Biochemist: The target is a phage tail assembly protein from the Rhizobium/Agrobacterium group. Its site is mostly helical, with nonpolar side chains among charged ones.

The target sequence is: MTEIESITVPLLKPVQHGDKTIKELTFREAEVGDLIDAGNARNEIERMVMVMAAVTGVPLEVFRKMKARELSHIIKTAGNPLGNDIPQPTGSD

The starting minibinder, 89 residues long, is: SSIEKIIRKAMNVDDVDEARELLEQLLSMVLEEGEKNKEEAMIYVKQIMDVVEKMKELMEEEEDEDEEEKELRYLSYKFYLMQLLKVFA

Folding the sequences together gives this model.
């Protein structure tokens, strides 16, 4: 059985959290529990960062202080290397 | 998989109603096959349908002038949809 392995996404800008500098995120495969827990989110952005926090092991507060373009970069980068991605229906370059 | 292909097709059609019809056909197929917990499968398919519909509605919104925020909202829906598909499939 060939499974998607963990995916590592470098951040555009390292983020400080406590004594640690976070330079990259490592995504494990999400589980049903991760998606159920995120279902209580107030909106789609909060839902997305809740899943990210769960699958990366990075505290939610780190994502909450990121700029929009940094979060967008993470999603675009994680989506490209994940294989079996849904093609983007996009009119933008 | 057939599920993945139908969802991709729904994402690529321009008409929200046409995308909804495709996903309702998917729901019917999943319920008829009955290989997994039907109640759980129905919840996931309905969540997929909702996310796809919201993504298409978002692409049609022109009154939101913050393009960075609009892009992040779209990518947030897409990210969640990808997670749903991985878990469901």
């Amino acid at each position: 059985m060939t499974e998607i392995e963990s995916i590592t996404v470098p951040l555009l800008k390292p983020v400080q959290h406590g004594d640690k500098t976070i330079k990259e995120l490592t995504f494990r495969e999400a589980e049903v529990g991760d998606l159920i827990d995120a279902g209580n989110a107030r909106n789609e952005i909060e839902r997305m960062v809740m899943v990210m926090a769960a699958v990366t092991g990075v505290p939610l507060e780190v994502f909450r202080k990121m700029k929009a373009r940094e979060l967008s970069h993470i999603i675009k980068t994680a989506g490209n290397p994940l294989g079996n991605d849904i093609p983007q229906p996009t009119g933008s370059d | 998989s057939s599920i993945e292909k139908i969802i991709r097709k729904a994402m690529n059609v321009d008409d929200v109603d046409e995308a909804r019809e495709l996903l309702e056909q998917l729901l019917s197929m999943v319920l008829e096959e009955g290989e997994k917990n039907k109640e759980e499968a129905m919840i996931y398919v309905k969540q997929i349908m909702d996310v796809v519909e919201k993504m298409k509605e978002l692409m049609e919104e022109e009154e939101d002038e913050d393009e960075e925020e609009k892009e992040l909202r779209y990518l947030s829906y897409k990210f969640y949809l990808m997670q749903l598909l991985k878990v469901f499939a």

How do they meet?

Structural biologist: Mainly through binder helix 4, which lies against target residues including L35, E44, M48 and I75. The structures here are computed, so every effect on binding is a prediction rather than a measurement.

Biochemist: The first design changes the binder's helix 4 with E68M and L75V. E68 grazes target R69, and L75 rests on target S72, I75 and K76. What happens?

Structural biologist: It scores above the start and becomes the running best. M68 lies against target A68 and R69, while V75 keeps only target I75. The binder shifts: its E24 and L31 reach target R47 and L35, though some helix 4 contacts go. The new contacts may explain the gain, but neither change can take sole credit.

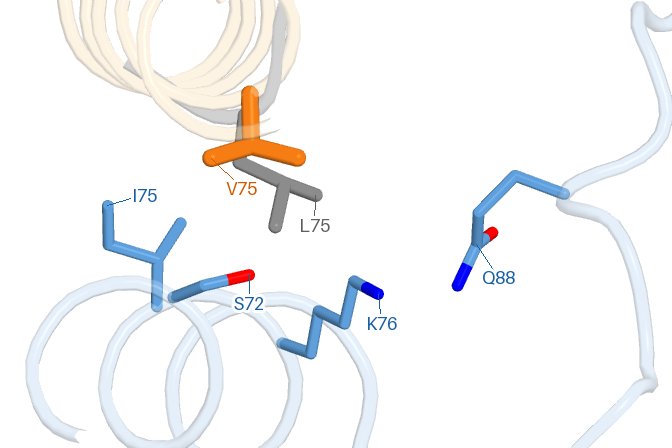
L75V beside target S72, I75 and K76, with the old side chain gray, the new one orange and target residues blue. Each close-up shows one of several predicted models, with close polar atoms joined by dashes; a bond that most other predictions lack is treated as absent in the text.

Biochemist: What about E35A and V75T? Binder E35, in helix 2, brushes target I36, and V75 touches target I75.

Structural biologist: This scores level with the running best, so neither is kept. A35 has no lasting contact, and T75 meets target I75 and K76. Threonine's valine-like shape probably suffices.

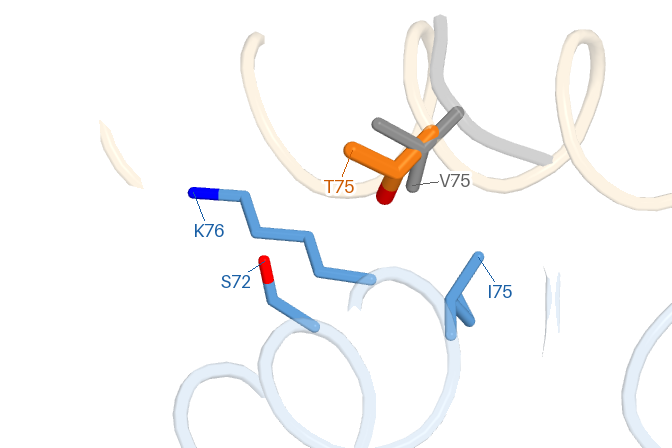
V75T near target S72, I75 and K76.

Biochemist: And K46Y, in helix 3, where the lysine makes no consistent target contact?

Structural biologist: Predicted stability hardly moves, and K46 stays. Tyrosine doesn't engage the target either, which likely explains it.

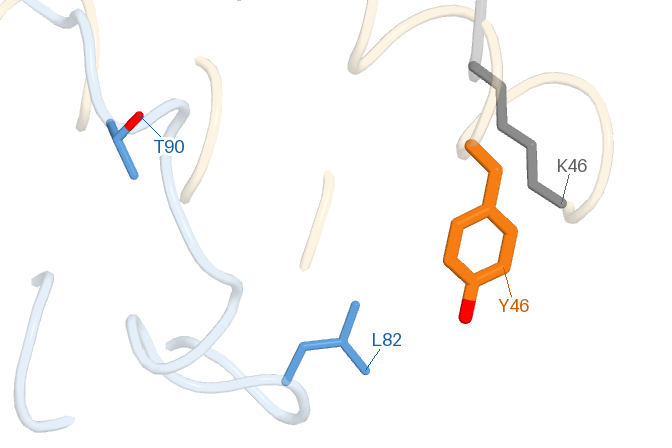
K46Y with target L82 and T90.

Biochemist: Binder S76, in helix 4, sits against target E44 and M48. What does S76D do?

Structural biologist: It is predicted to destabilize the complex severely and is dropped. The binder can't be placed reliably, so its contacts are unknown. Aspartate plausibly crowds a tight spot and is repelled by target E44.

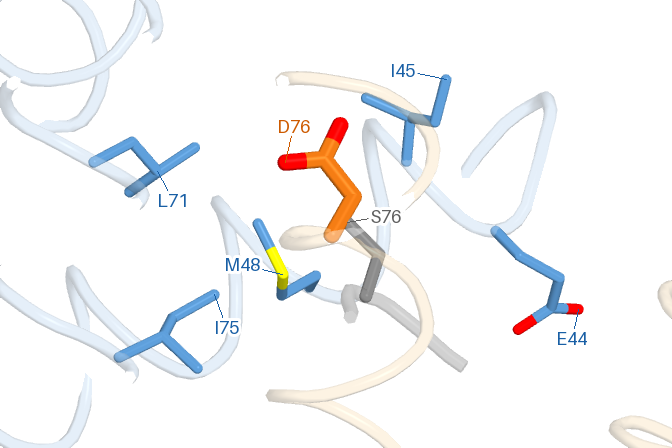
S76D among target E44, I45 and M48.

Biochemist: How does M68D fare, given that the methionine touches target A68 and R69?

Structural biologist: It scores above the running best and replaces it. D68 stays against target R69, while binder L72 loses target S72. A short acidic side chain probably suits the positive arginine, with geometry mattering too, since the original glutamate only grazes it.

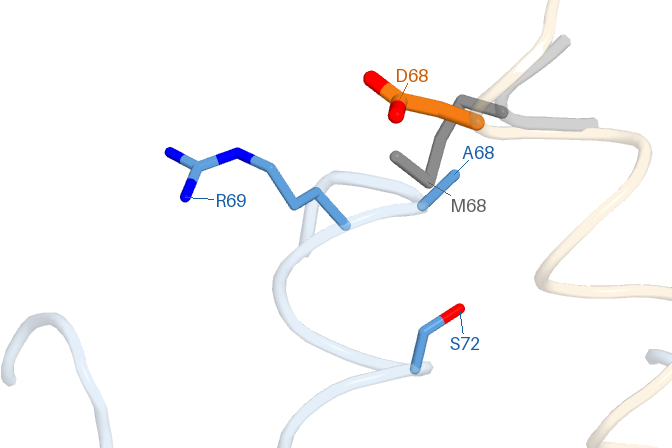
M68D beside target A68, R69 and S72.

Biochemist: Next come E69I and V75L in helix 4. E69 skims target A68, and V75 now touches target S72, I75 and K76.

Structural biologist: Together they are predicted to stabilize the complex, and both carry forward. Each keeps the same partners, so the contacts don't explain the gain. Leucine may fill the space better, or losing a charge may help this acidic stretch of the binder.

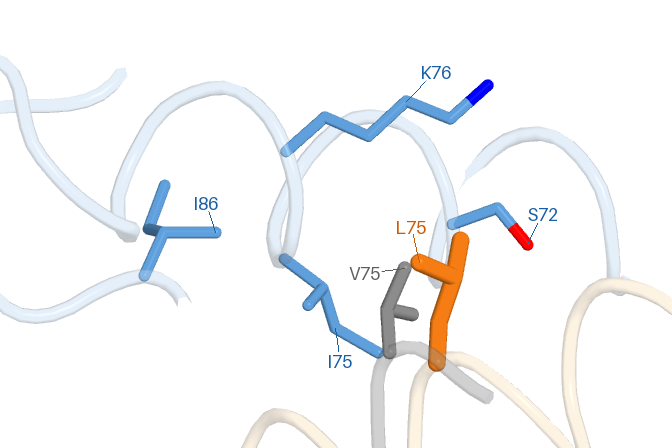
V75L against target S72, I75 and K76.

Biochemist: What of D15S and L31V? D15 is in a loop with no regular target partner, while L31, in helix 2, leans on target L35 and I36.

Structural biologist: The design roughly ties with the running best, which stands. S15 also lacks a partner, and V31 only just reaches target I36, suggesting that the leucine's contacts contribute little.

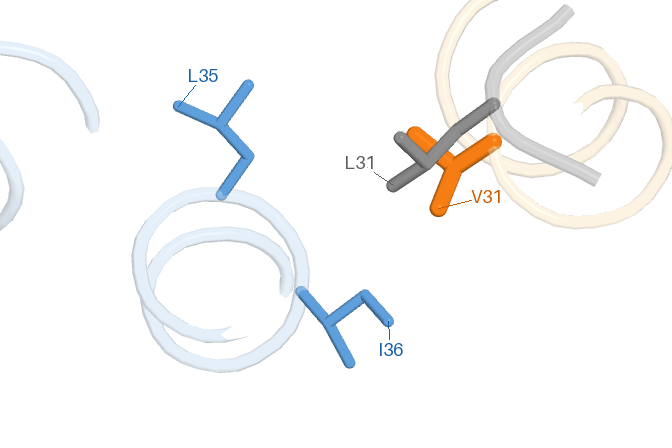
L31V near target L35 and I36.

Biochemist: And E32R with Q83N? E32, in helix 2, has no stable contact, and Q83, in helix 4, touches target L35.

Structural biologist: They score about the same and aren't adopted. R32 stays unengaged, while N83 meets target A30 and L35. One amide apparently substitutes for the other.

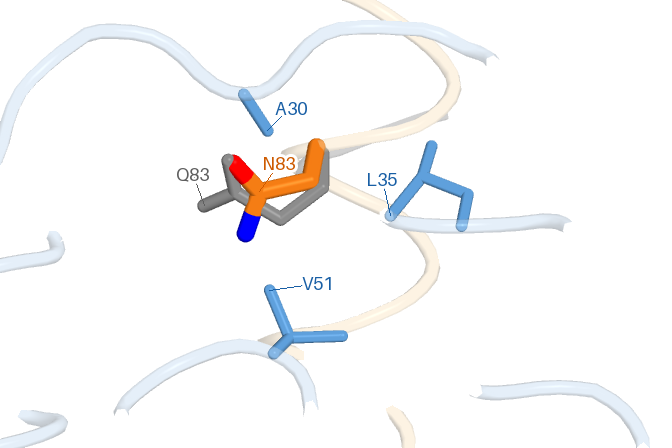
Q83N with target A30, L35 and V51.

Biochemist: In helix 4, D68 forms a salt bridge with target R69, and R73 forms one with target E44. What follows from D68Q and R73L?

Structural biologist: That design scores far below the running best and is discarded. No trustworthy arrangement of the complex emerges. Losing both charge pairs is the likely cause, though their shares can't be separated.

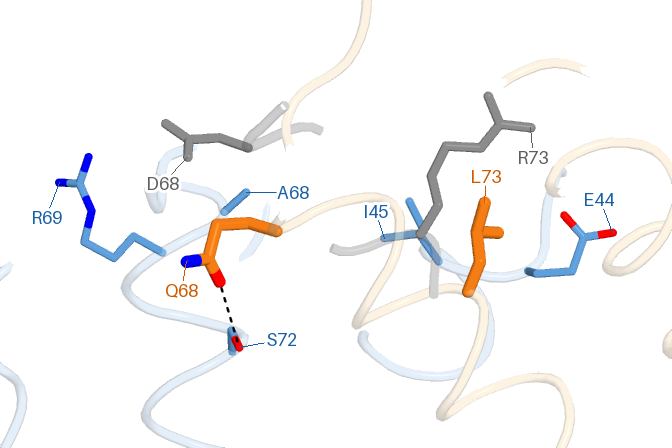
D68Q and R73L with target E44, I45 and R69.

Biochemist: Does S28K matter? This helix 2 serine has no persistent target contact.

Structural biologist: The prediction is essentially unchanged, so serine remains. Lysine finds no partner either, presumably leaving the interface as it is.

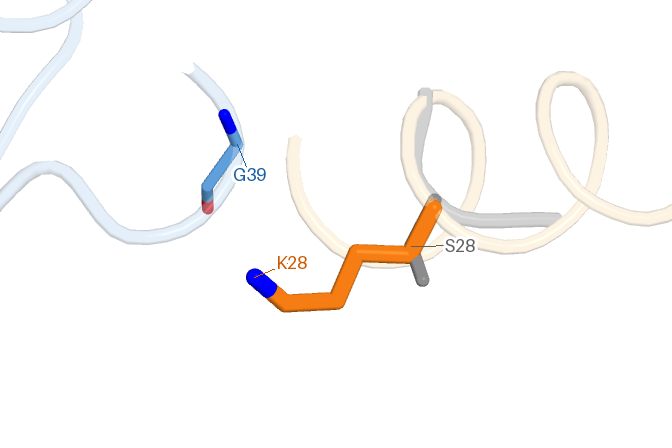
S28K near target G39.

Biochemist: Take K78M and F79W in helix 4. K78 brushes target I86 and P87, while F79 nestles among target F27, M48, V51, M52 and I75.

Structural biologist: They score on a par with the running best and are set aside. M78 has no lasting contact, W79 keeps the same nonpolar neighbors, and binder L31 loses target L35. The pocket seems to accept either aromatic side chain.

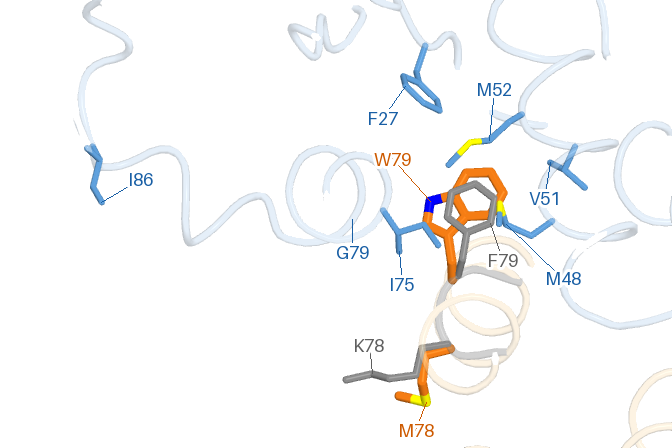
F79W and K78M with target F27, M48, I75 and I86.

Biochemist: What about E24Y with S76Y? E24, in helix 2, pairs with target R47 but lies near the like charge of target E44. S76 touches target E44 and M48.

Structural biologist: The pair is predicted to destabilize the complex greatly, and neither is kept. Y24 hydrogen bonds with target A41 and R47 and touches N43 and E44, while Y76 meets target E44, R47 and M48. However, binder F79 loses target M48 and M52, and binder V87 loses target L35. The added bulk may pry apart nonpolar packing that matters more than the new contacts.

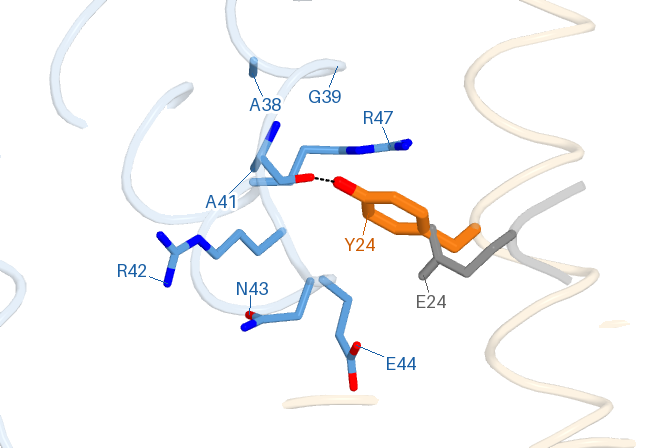
E24Y beside target A41, N43, E44 and R47.

Biochemist: And R73K with Y80H, in helix 4? R73 bridges to target E44. Y80 lies on target L35, R47 and V51 and hydrogen bonds to the L35 backbone.

Structural biologist: It scores even with the running best, which stays. K73 touches target E44 and I45 without the bridge, and H80 keeps target L35 and R47 without the hydrogen bond. Neither bond looks essential when similar side chains take over.

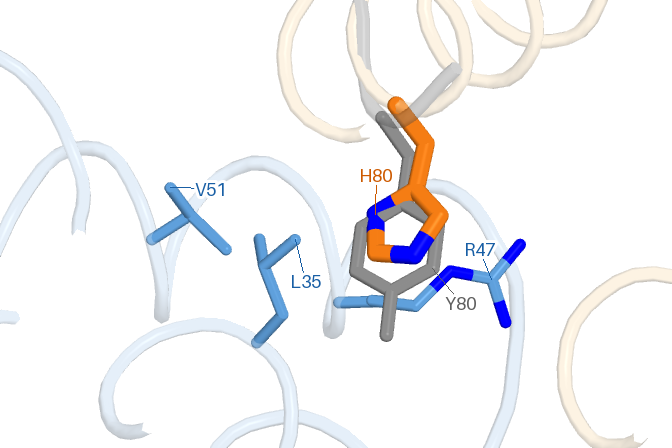
Y80H against target L35, R47 and V51.

Biochemist: What does F79W do alone, in the phenylalanine's pocket of target F27, M48, V51, M52 and I75?

Structural biologist: It is predicted to be neutral, and F79 stays. Tryptophan touches the same residues, so its larger ring apparently adds nothing.

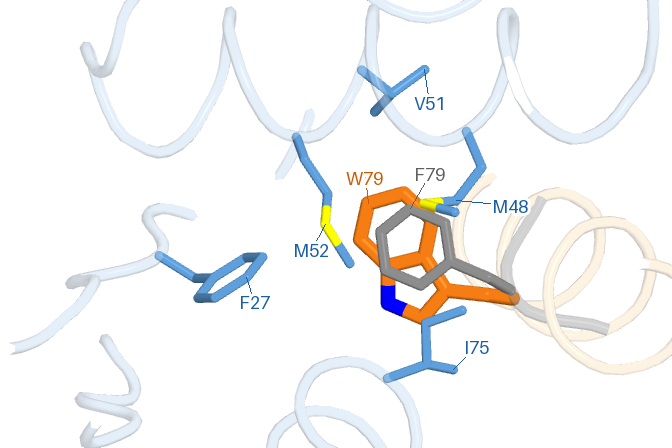
F79W among target F27, M48, V51, M52 and I75.

Biochemist: How about E24G, removing the glutamate that pairs with target R47 near target E44?

Structural biologist: It scores much the same and isn't retained. G24 scarcely reaches target R47, but binder L27 now touches that arginine, and binder Y77 hydrogen bonds to target E44. Those contacts and reduced repulsion may offset the lost bridge.

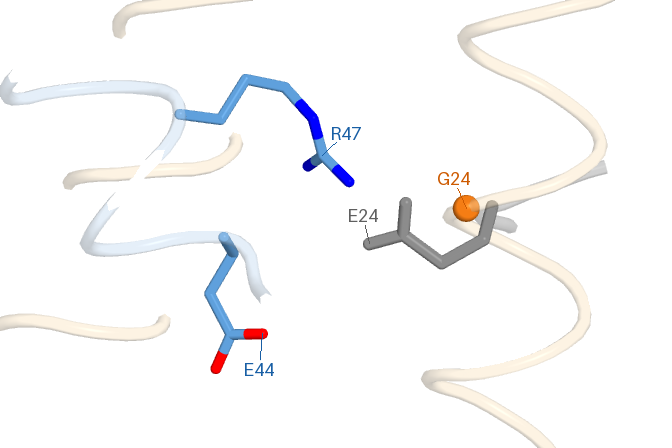
E24G near target E44 and R47.

Biochemist: Consider E53K and V87F. E53, in helix 3, touches target P89, and V87, in helix 4, sits on target E31, V32 and L35.

Structural biologist: This design scores below the running best and is dropped. K53 lets go of the target, F87 keeps only target V32 and L35, and binder L84 loses target L35. The ring may be too bulky, although the charge reversal could also be responsible.

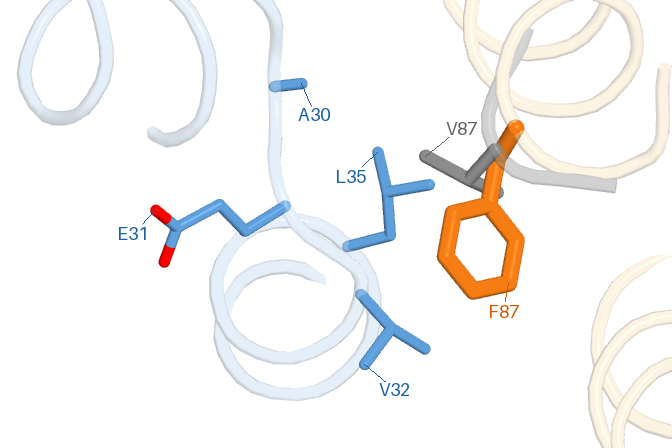
V87F beside target E31, V32 and L35.

Biochemist: What comes of L31M and L75Y? L31 contacts target L35 and I36, and L75 contacts target S72, I75 and K76.

Structural biologist: Predicted stability holds steady, and both leucines stay. M31 keeps the same partners, Y75 retains target I75 and K76, and binder E71 picks up target S72. Both positions appear tolerant.

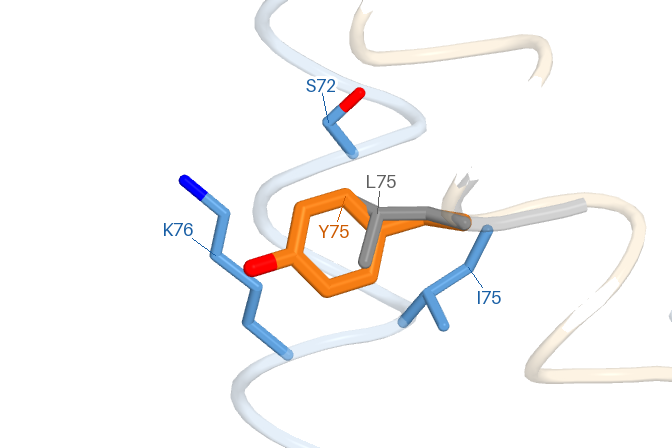
L75Y against target S72, I75 and K76.

Biochemist: And E35Q, where the helix 2 glutamate lightly touches target I36?

Structural biologist: It scores alongside the running best without replacing it. Q35 settles more closely on target I36, but that contact seems too peripheral to matter.

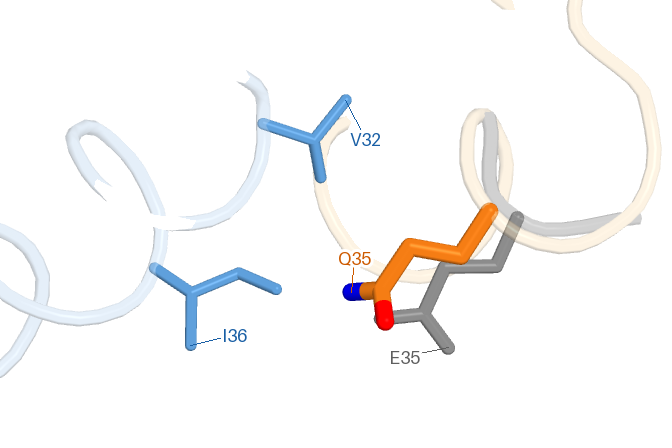
E35Q near target V32 and I36.

Biochemist: Which design is best overall?

Structural biologist: The one carrying E68D and E69I, with L75 restored. It scores far above the start, and its interface is modelled with confidence.

Its sequence is: SSIEKIIRKAMNVDDVDEARELLEQLLSMVLEEGEKNKEEAMIYVKQIMDVVEKMKELMEEEEDEDEDIKELRYLSYKFYLMQLLKVFA

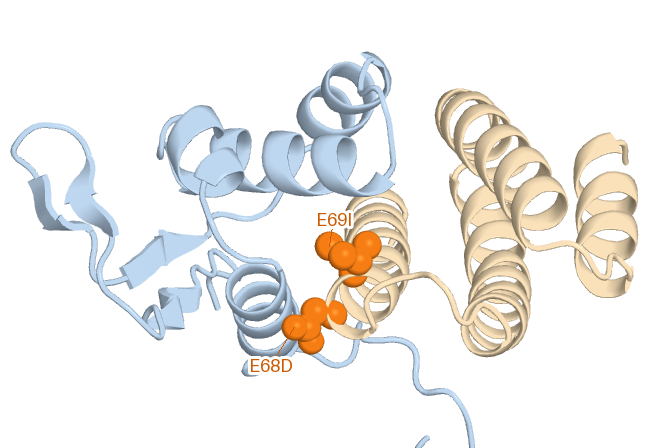
The whole final complex, with the target pale blue, the binder pale orange and side chains that differ from the start as orange spheres.

Biochemist: So what does this target want from a binder?

Structural biologist: The predictions favor a helix with a nonpolar face: phenylalanine or tryptophan at 79 in the pocket around target M48, L72 on target I45, L75 on target I75, and Y80, L84 and V87 around target L35. Complementary charges flank it, with binder D68, E71 and R73 facing target R69, K76 and E44. They also favor isoleucine at binder position 69, seen only as a joint change with V75L, and a small, neutral serine at 76.

They disfavor aspartate at binder position 76 and removing the charges at 68 and 73 together. Bulky rings at 76 or 87 also look risky, though that evidence comes from paired changes.